Edits to a nanobody designed against a bacterial acylphosphatase

Target, a bacterial acylphosphatase: MPSIKRIHLIIHGIVQGVNFRFSTRQKALSLGLKGWVRNKKDGSVEAVAEGSEEAISEFIKWCNIGPEMANVTKVQIKEVTASSMLGKFSIEF

Starting nanobody binder, numbered sequentially: QVQLQESGGGLVQPGGSLTLSCAASGYTKGIYLMGWFRQAPGKENEGVAAIFTGDGYTTYADSVKGRFTISRDNAKDTVYLRMNSLKPEDTAIYYCASLQLLPDGKTEREYWGQGTQVTVSS

Structure prediction before any mutation:
């Protein structure tokens, strides 16, 4: 089995309405990651990403910065064990 | 502003089929994702299906995979949800939603339709 990791992220700051979901998907696709991203009602952005350790590391680095108009103040990250399969990186409403 | 208009809902027997449509109007430039949600009485909203305008990638809830198909016409402003093998559990108000990236490449807007009722009963 290749070394596959799945992480759960909660991204805080000025992160909604600033192209975060679209930009996150574009970055994840460029890294070959599976998963999804969505806006939470509390104003944060939630994501799940799955892929190689290298791709996940790059994704985390990007999430700490975000797109130009975002102001990321905190990223909470957990490695998770998943019971369900993830598809091509998508946006959840 | 974008306006979303759903249509095609109705009453259908179990095992039957319906096709919902959602037409987007107004300033539709920059819409990059359109999709469907549903809300049954007493339940939370559930994402049903979505389609990305750029690469055409589609996603589906596990509960509808193999039965529902989302598609988008060549005009790029209308999406359809073809629902086959309908079950009573599919009874809900179905909402269309869209995500739009404004020309500045930085601002995102989210729009919702008014909903269309689908009822599956014998």
């Amino acid at each position: 089995m290749p070394s596959i990791k799945r992480i759960h992220l909660i991204i805080h700051g000025i992160v909604q309405g600033v192209n975060f979901r679209f930009s996150t998907r574009q970055k994840a696709l460029s890294l070959g990651l599976k998963g999804w991203v969505r806006n939470k009602k509390d104003g944060s952005v939630e994501a799940v990403a799955e892929g190689s350790e290298e791709a996940i590391s790059e994704f985390i680095k990007w999430c700490n910065i975000g797109p130009e108009m975002a102001n990321v103040t905190k990223v909470q990250i957990k490695e998770v064990t998943a019971s369900s399969m993830l598809g091509k990186f998508s946006i959840e409403f | 502003q974008v306006q979303l208009q759903e249509s095609g809902g109705g009453l259908v027997q179990p095992g039957g089929s319906l096709t919902l449509s959602c037409a987007a109007s107004g300033y539709t430039k920059g819409i990059y994702l359109m999709g469907w949600f549903r809300q049954a009485p007493g339940k939370e909203n559930e994402g049903v299906a979505a389609i990305f305008t750029g690469d055409g990638y589609t996603t589906y809830a596990d509960s509808v995979k193999g039965r529902f198909t989302i598609s988008r016409d060549n005009a790029k402003d209308t999406v359809y949800l073809r629902m086959n093998s309908l079950k009573p559990e599919d009874t809900a108000i179905y909402y269309c939603a869209s995500l739009q990236l404004l020309p500045d490449g930085k601002t995102e807007r989210e729009y919702w339709g008014q909903g269309t009722q689908v009822t599956v009963s014998s």

All structures and binding outcomes described here are computed predictions, not measurements.

Mutant 1 applies G35I, F52L and Y57D to the starting binder, the initial baseline. G35 grazes target F93, F52 rests against target R25, S90 and I91, and Y57 lies along target K88 and hydrogen-bonds to its backbone. This mutant may well bind less tightly than the baseline, according to the prediction, and is set aside. It has no reliable modelled placement, so contacts cannot explain the loss.

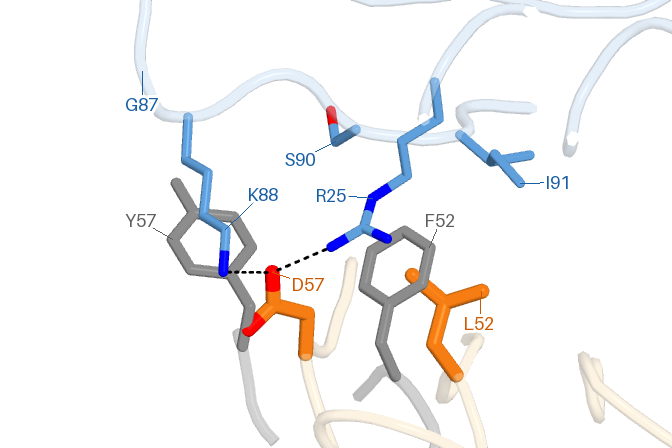
Binder edits Y57D and F52L near target R25, K88, S90 and I91, with old side chains in gray, new ones in orange and target residues in blue. These views use one predicted model apiece and draw its polar contacts as dashes; the description keeps to bonds found in a majority of the models.

Mutant 2 carries F52W, G105Q and E110D. In the baseline, F52 meets target R25, S90 and I91, the G105 backbone hydrogen-bonds to target N19, and E110 forms a salt bridge with target R21. The edits read as a predicted gain for binding, and all three enter the baseline. W52 keeps target R25 and I91 and trades S90 for F22, while Q105 and D110 preserve the earlier interactions. Elsewhere, binder A50 reaches target F93, binder E108 reaches target N19, and binder D55 loses its salt bridge to target R25. The larger ring or the shorter acid may fit better, but neither is tested alone.

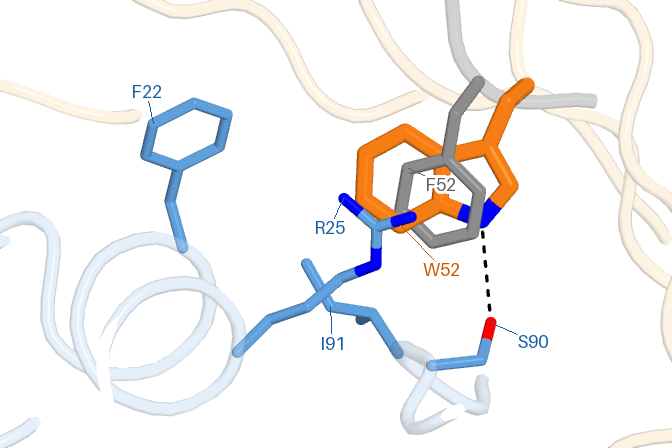
Binder edit F52W beside target F22, R25, S90 and I91.

Mutant 3 combines Y32F, L33M and Y57F. Y32 sits against target F22 and I91, L33 against target I91 and F93, and Y57 against target K88. In predicted binding, the mutant is severely impaired, and the baseline stands. Its position on the target is uncertain. Both aromatic rings survive, so the cost may lie in the missing hydroxyls or in exchanging a branched leucine for a more flexible methionine.

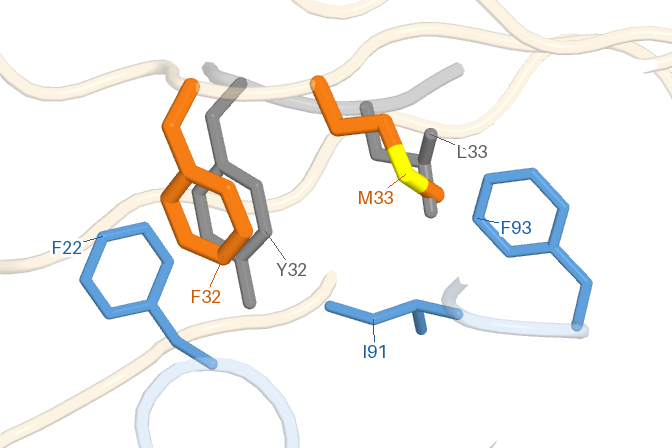
Binder edits L33M and Y32F with target F22, I91 and F93.

Mutant 4 introduces G35I, D55G and K106N, one in each binding loop. G35 and D55 only brush target F93 and K88, respectively. K106 shares a backbone hydrogen bond with target N19, lies against target E68 and M69, and pairs its charge with E68. The mutant is expected to bind far less tightly than the baseline and is dropped. No dependable complex emerges. G35I recurs from mutant 1, which hints at crowding near target F93, though the other edits may contribute.

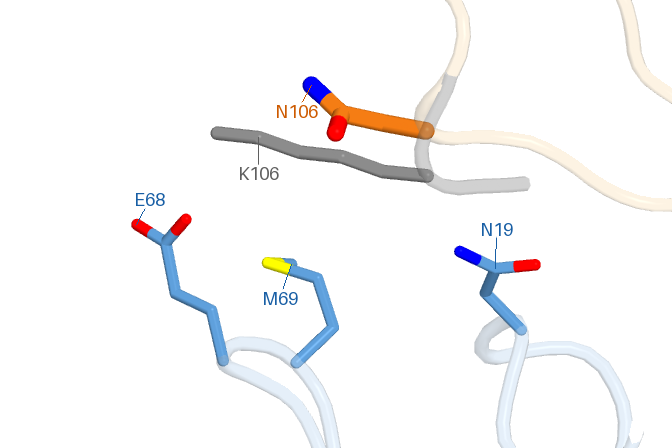
Binder edit K106N, overlaid on the baseline pose, with target N19, E68 and M69.

Mutant 5 contains Y32V, G35F and K106H. Y32 contacts target F22 and I91, G35 lies at the edge of target F93, and K106 engages target N19, E68 and M69. The set amounts to a large predicted loss for binding and is not kept. The new contacts are unresolved, but removing one ring from CDR1 and adding another where there was no side chain could distort the surface facing the target.

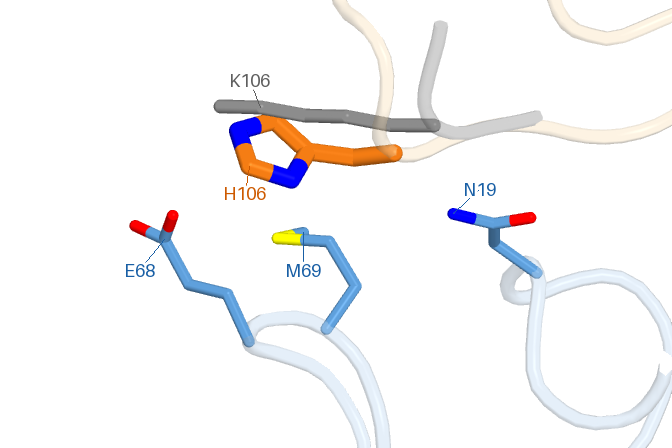
Binder edit K106H near target N19, E68 and M69.

Mutant 6 makes the edits Y32F, G35A and S98N. Y32 leans on target F22 and I91, while G35 and S98 each have marginal contact with target F93. Modelled binding is much weaker, leaving the baseline unchanged. The mutant cannot be placed with confidence. Isoleucine, phenylalanine and alanine at binder position 35 all accompany losses, so this site may need glycine, although other edits are present each time.

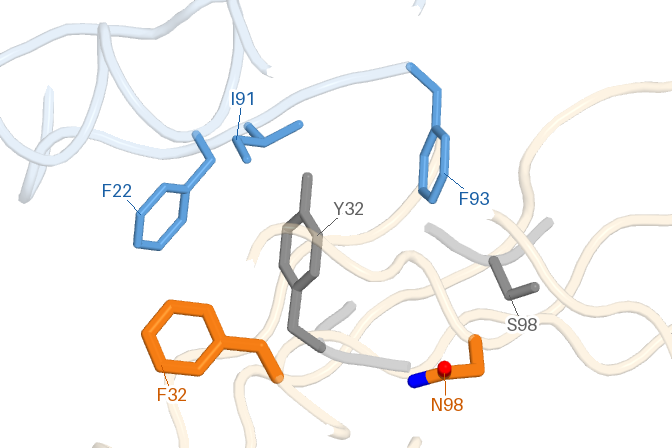
Binder edits Y32F and S98N with target F22, I91 and F93.

Mutant 7 carries W52F, Y57G and D110L. W52 covers target F22, R25 and I91, Y57 touches target K88, and D110 is salt-bridged to target R21. The prediction suggests far looser binding than the baseline, and the edits are discarded. There is no trustworthy interface to inspect. Leucine cannot pair with the arginine's charge and glycine offers the lysine no side chain to rest on, so both are plausible causes.

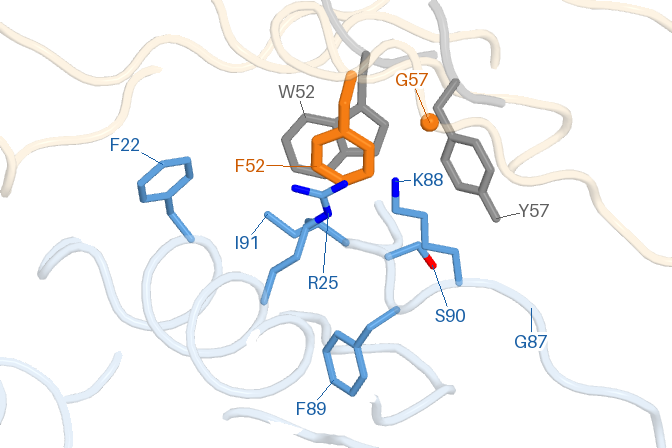
Binder edits W52F and Y57G facing target F22, R25, K88 and I91.

Mutant 8 alters CDR3 with A97T, L99P and D110P. A97 abuts target F93, L99 spans target R21, I91 and F93, and D110 pairs with target R21. Together the edits register as a heavy computed loss for binding and are not retained. The binding mode is undetermined. Proline restricts the backbone and lacks an amide hydrogen, so the loop may change shape as well as losing a hydrophobic contact and an acid.

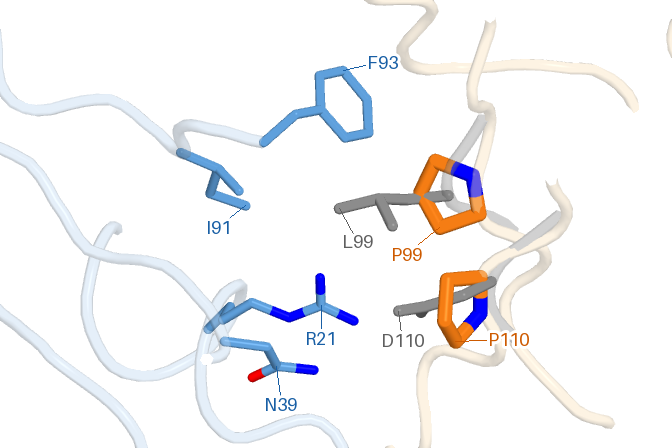
Binder edits L99P and D110P, overlaid on the baseline pose, with target R21, N39, I91 and F93.

Mutant 9 combines Y57L, S98G and D110E. Y57 rests on target K88, S98 skims target F93, and D110 forms its salt bridge with target R21. Predicted binding is strongly impaired, so the baseline holds. No clear arrangement on the target is found. Glutamate at position 110 makes the same salt bridge in the starting binder, so charge is an unlikely explanation. Its extra length, the lost ring or a looser CDR3 could each matter.

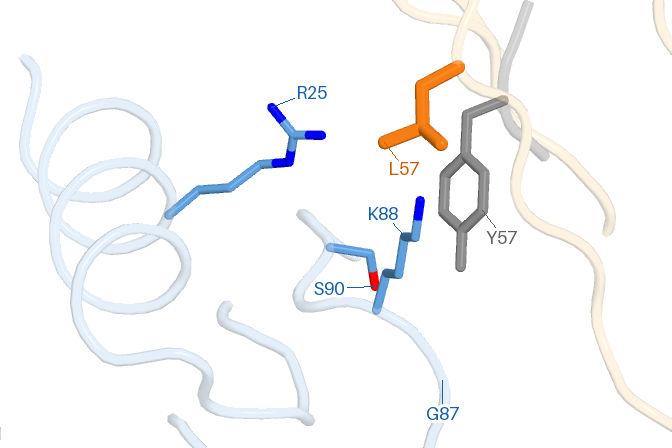
Binder edit Y57L near target R25, G87, K88 and S90.

Mutant 10 introduces A97S, L99N and D110L. A97 and L99 both meet target F93, L99 also meets target R21 and I91, and D110 offsets the charge of that arginine. This mutant is predicted to bind much less tightly than the baseline and is rejected. Its placement is too doubtful to yield contacts. The edits probably mismatch the surface, offering polar groups to hydrophobic residues and a hydrocarbon to a charged one.

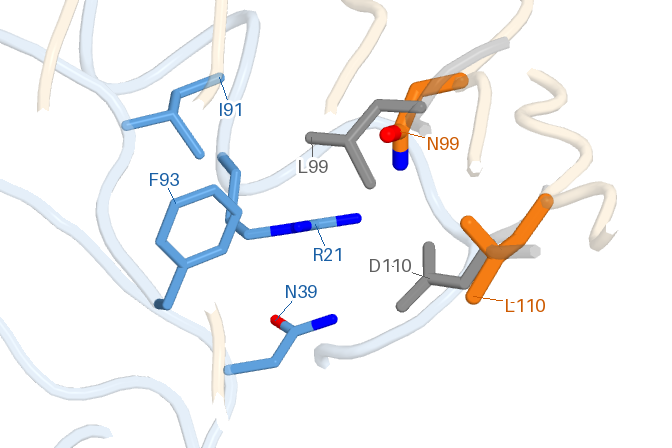
Binder edits L99N and D110L with target R21, N39, I91 and F93.

Mutant 11 contains A50V, A97S and D110G. Both alanines lie against target F93, and D110 pairs with target R21. The combination appears as a major loss for modelled binding and goes no further. Without a credible complex, the cause is open: valine may crowd the target's ring, serine may suit it poorly, and glycine cannot supply the salt bridge.

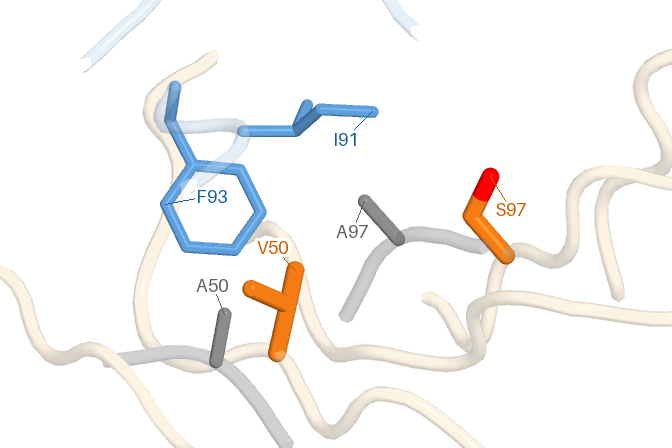
Binder edits A50V and A97S beside target I91 and F93.

Mutant 12 makes the edits Y32F, L99F and T107P. Y32 contacts target F22 and I91, L99 contacts target R21, I91 and F93, and T107 just reaches target G17. Computed binding is sharply reduced, and the baseline remains. The bound geometry is again uncertain. Y32F is shared with mutants 3 and 6, which suggests a role for the hydroxyl, but extra bulk at position 99 or a stiffened loop could also be responsible.

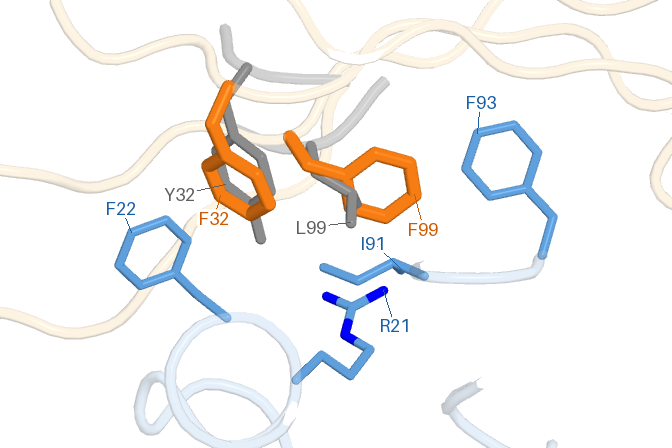
Binder edits L99F and Y32F with target R21, F22, I91 and F93.

Mutant 13 carries W52D, K106G and E108D. W52 lies on target F22, R25 and I91, and K106 engages target N19, E68 and M69. E108 touches target G17 and N19 and forms a salt bridge with target R21. The mutant is expected to bind far more tightly than the baseline and replaces it. D108 keeps the salt bridge and adds hydrogen bonds to the backbone of target G17 and N19, including a backbone-to-backbone bond with G17. Binder Y32 now rests against and hydrogen-bonds to target R25, and binder D110 hydrogen-bonds to target N39. D52 and G106 make only glancing contact, binder F37 and L99 lose their packing with target F93, and binder Q105 loses its bond to target N19. The smaller side chains may let CDR3 settle against the target backbone and give Y32 access to target R25, but no single edit can be credited.

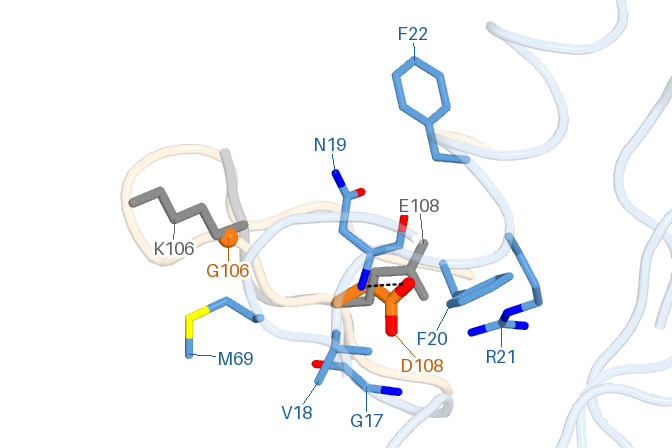
Binder edits E108D and K106G near target G17, N19, R21 and M69.

Mutant 14 combines T59I, S98T and L101V. T59 lightly touches target S90 and E92, S98 grazes target F93, and L101 sits against target F22. These edits count as a large predicted loss for binding and are not adopted. I59 makes fuller contact with target S90 and E92, while T98 and V101 keep the same partners. Binder D108 now rests against target N19 but loses the hydrogen bond to its backbone. The bonds from binder D110 to target N39 and from binder framework residue D62 to target S84 also disappear. The added packing seems not to repay these polar losses.

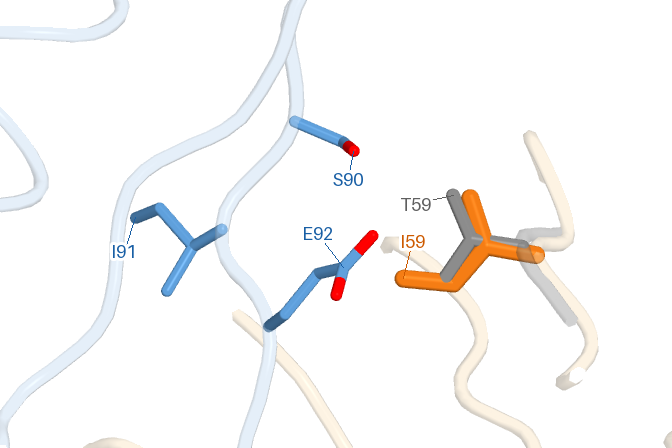
Binder edit T59I beside target S90, I91 and E92.

Mutant 15 introduces S98Q, Q105R and G106S in CDR3. The existing contacts are all faint: S98 with target F93, Q105 with target M69, and G106 with target V18, N19 and M69. Predicted binding is greatly impaired, and the baseline is kept. No reliable structure accounts for this. Each edit enlarges a side chain, so the loop may lack room, or it may depend on glycine's backbone freedom at position 106.

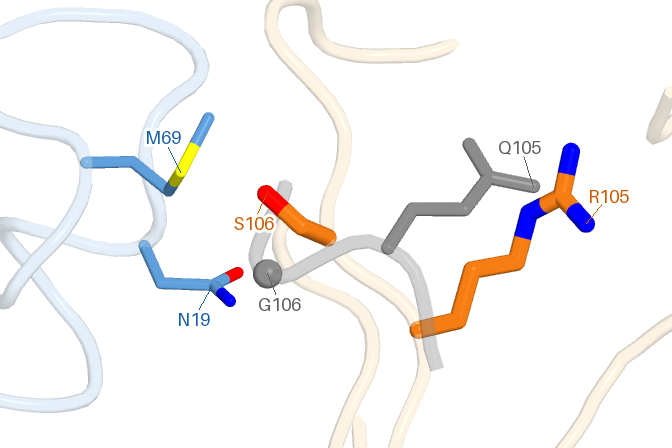
Binder edits G106S and Q105R with target N19 and M69.

Mutant 16 contains Y57F, Q105G and D110E. Y57 lies along target K88 and hydrogen-bonds to its backbone, Q105 brushes target M69, and D110 links to target R21 and N39. The mutant is modelled to bind far less tightly than the baseline and is set aside. F57 keeps the packing and E110 the salt bridge, but their hydrogen bonds to target K88 and N39 are gone. Binder Y32 also loses target R25, and binder D62 loses target S84. New contacts form from binder G105 and L101 to target N19, from binder L99 to target F93, and from binder D108 to the backbone of target V18. These apparently fail to compensate, which suggests that the hydroxyl at position 57 or the acid's length at position 110 matters.

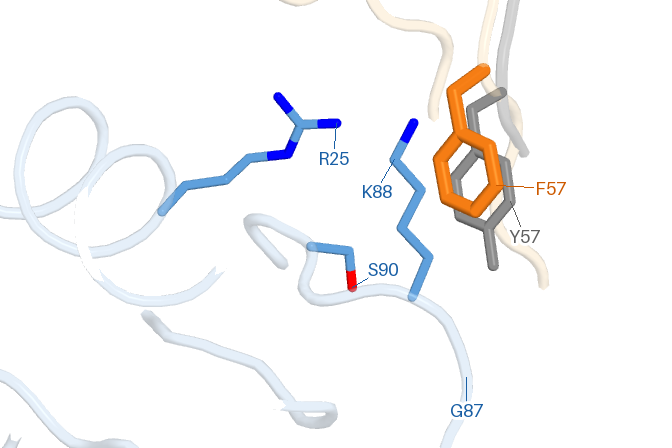
Binder edit Y57F near target R25, G87, K88 and S90.

The best design overall is mutant 13, which differs from the start by F52D, G105Q, K106G, E108D and E110D. It is predicted to bind far better than the starting nanobody, and its interface is modelled with confidence.

Final binder: QVQLQESGGGLVQPGGSLTLSCAASGYTKGIYLMGWFRQAPGKENEGVAAIDTGDGYTTYADSVKGRFTISRDNAKDTVYLRMNSLKPEDTAIYYCASLQLLPDQGTDRDYWGQGTQVTVSS

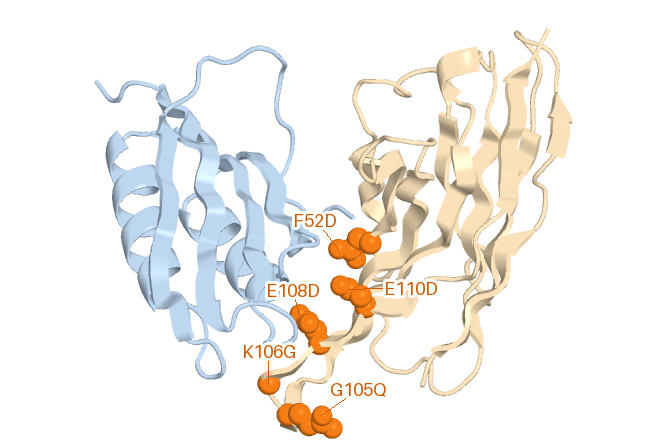
The final complex, with the target in pale blue, the binder in pale orange and side chains that differ from the start as orange spheres.

Because every mutant carries several edits, preferences at single positions are inferences. The predictions favor short acids at binder positions 108 and 110, where aspartates pair with target R21 and hydrogen-bond to target N39 and the backbone of target G17 and N19. They also favor nonpolar cover for target F22, I91 and F93, supplied by binder L33, L99 and L101 and the small A50 and A97. Tyrosines at binder positions 32 and 57 combine packing with hydrogen bonds to target R25 and the K88 backbone, supported by binder D55 at target K88 and binder D62 at target S84. Neither an aromatic residue at binder position 52 nor a lysine at 106 appears necessary, since the best design has aspartate and glycine there.

The predictions disfavor binders that enlarge G35, replace either tyrosine or S98, put proline or polar residues in place of L99, or remove or lengthen the aspartate at 110. Extra packing is not favored when it comes at the expense of the hydrogen bonds around the hydrophobic patch.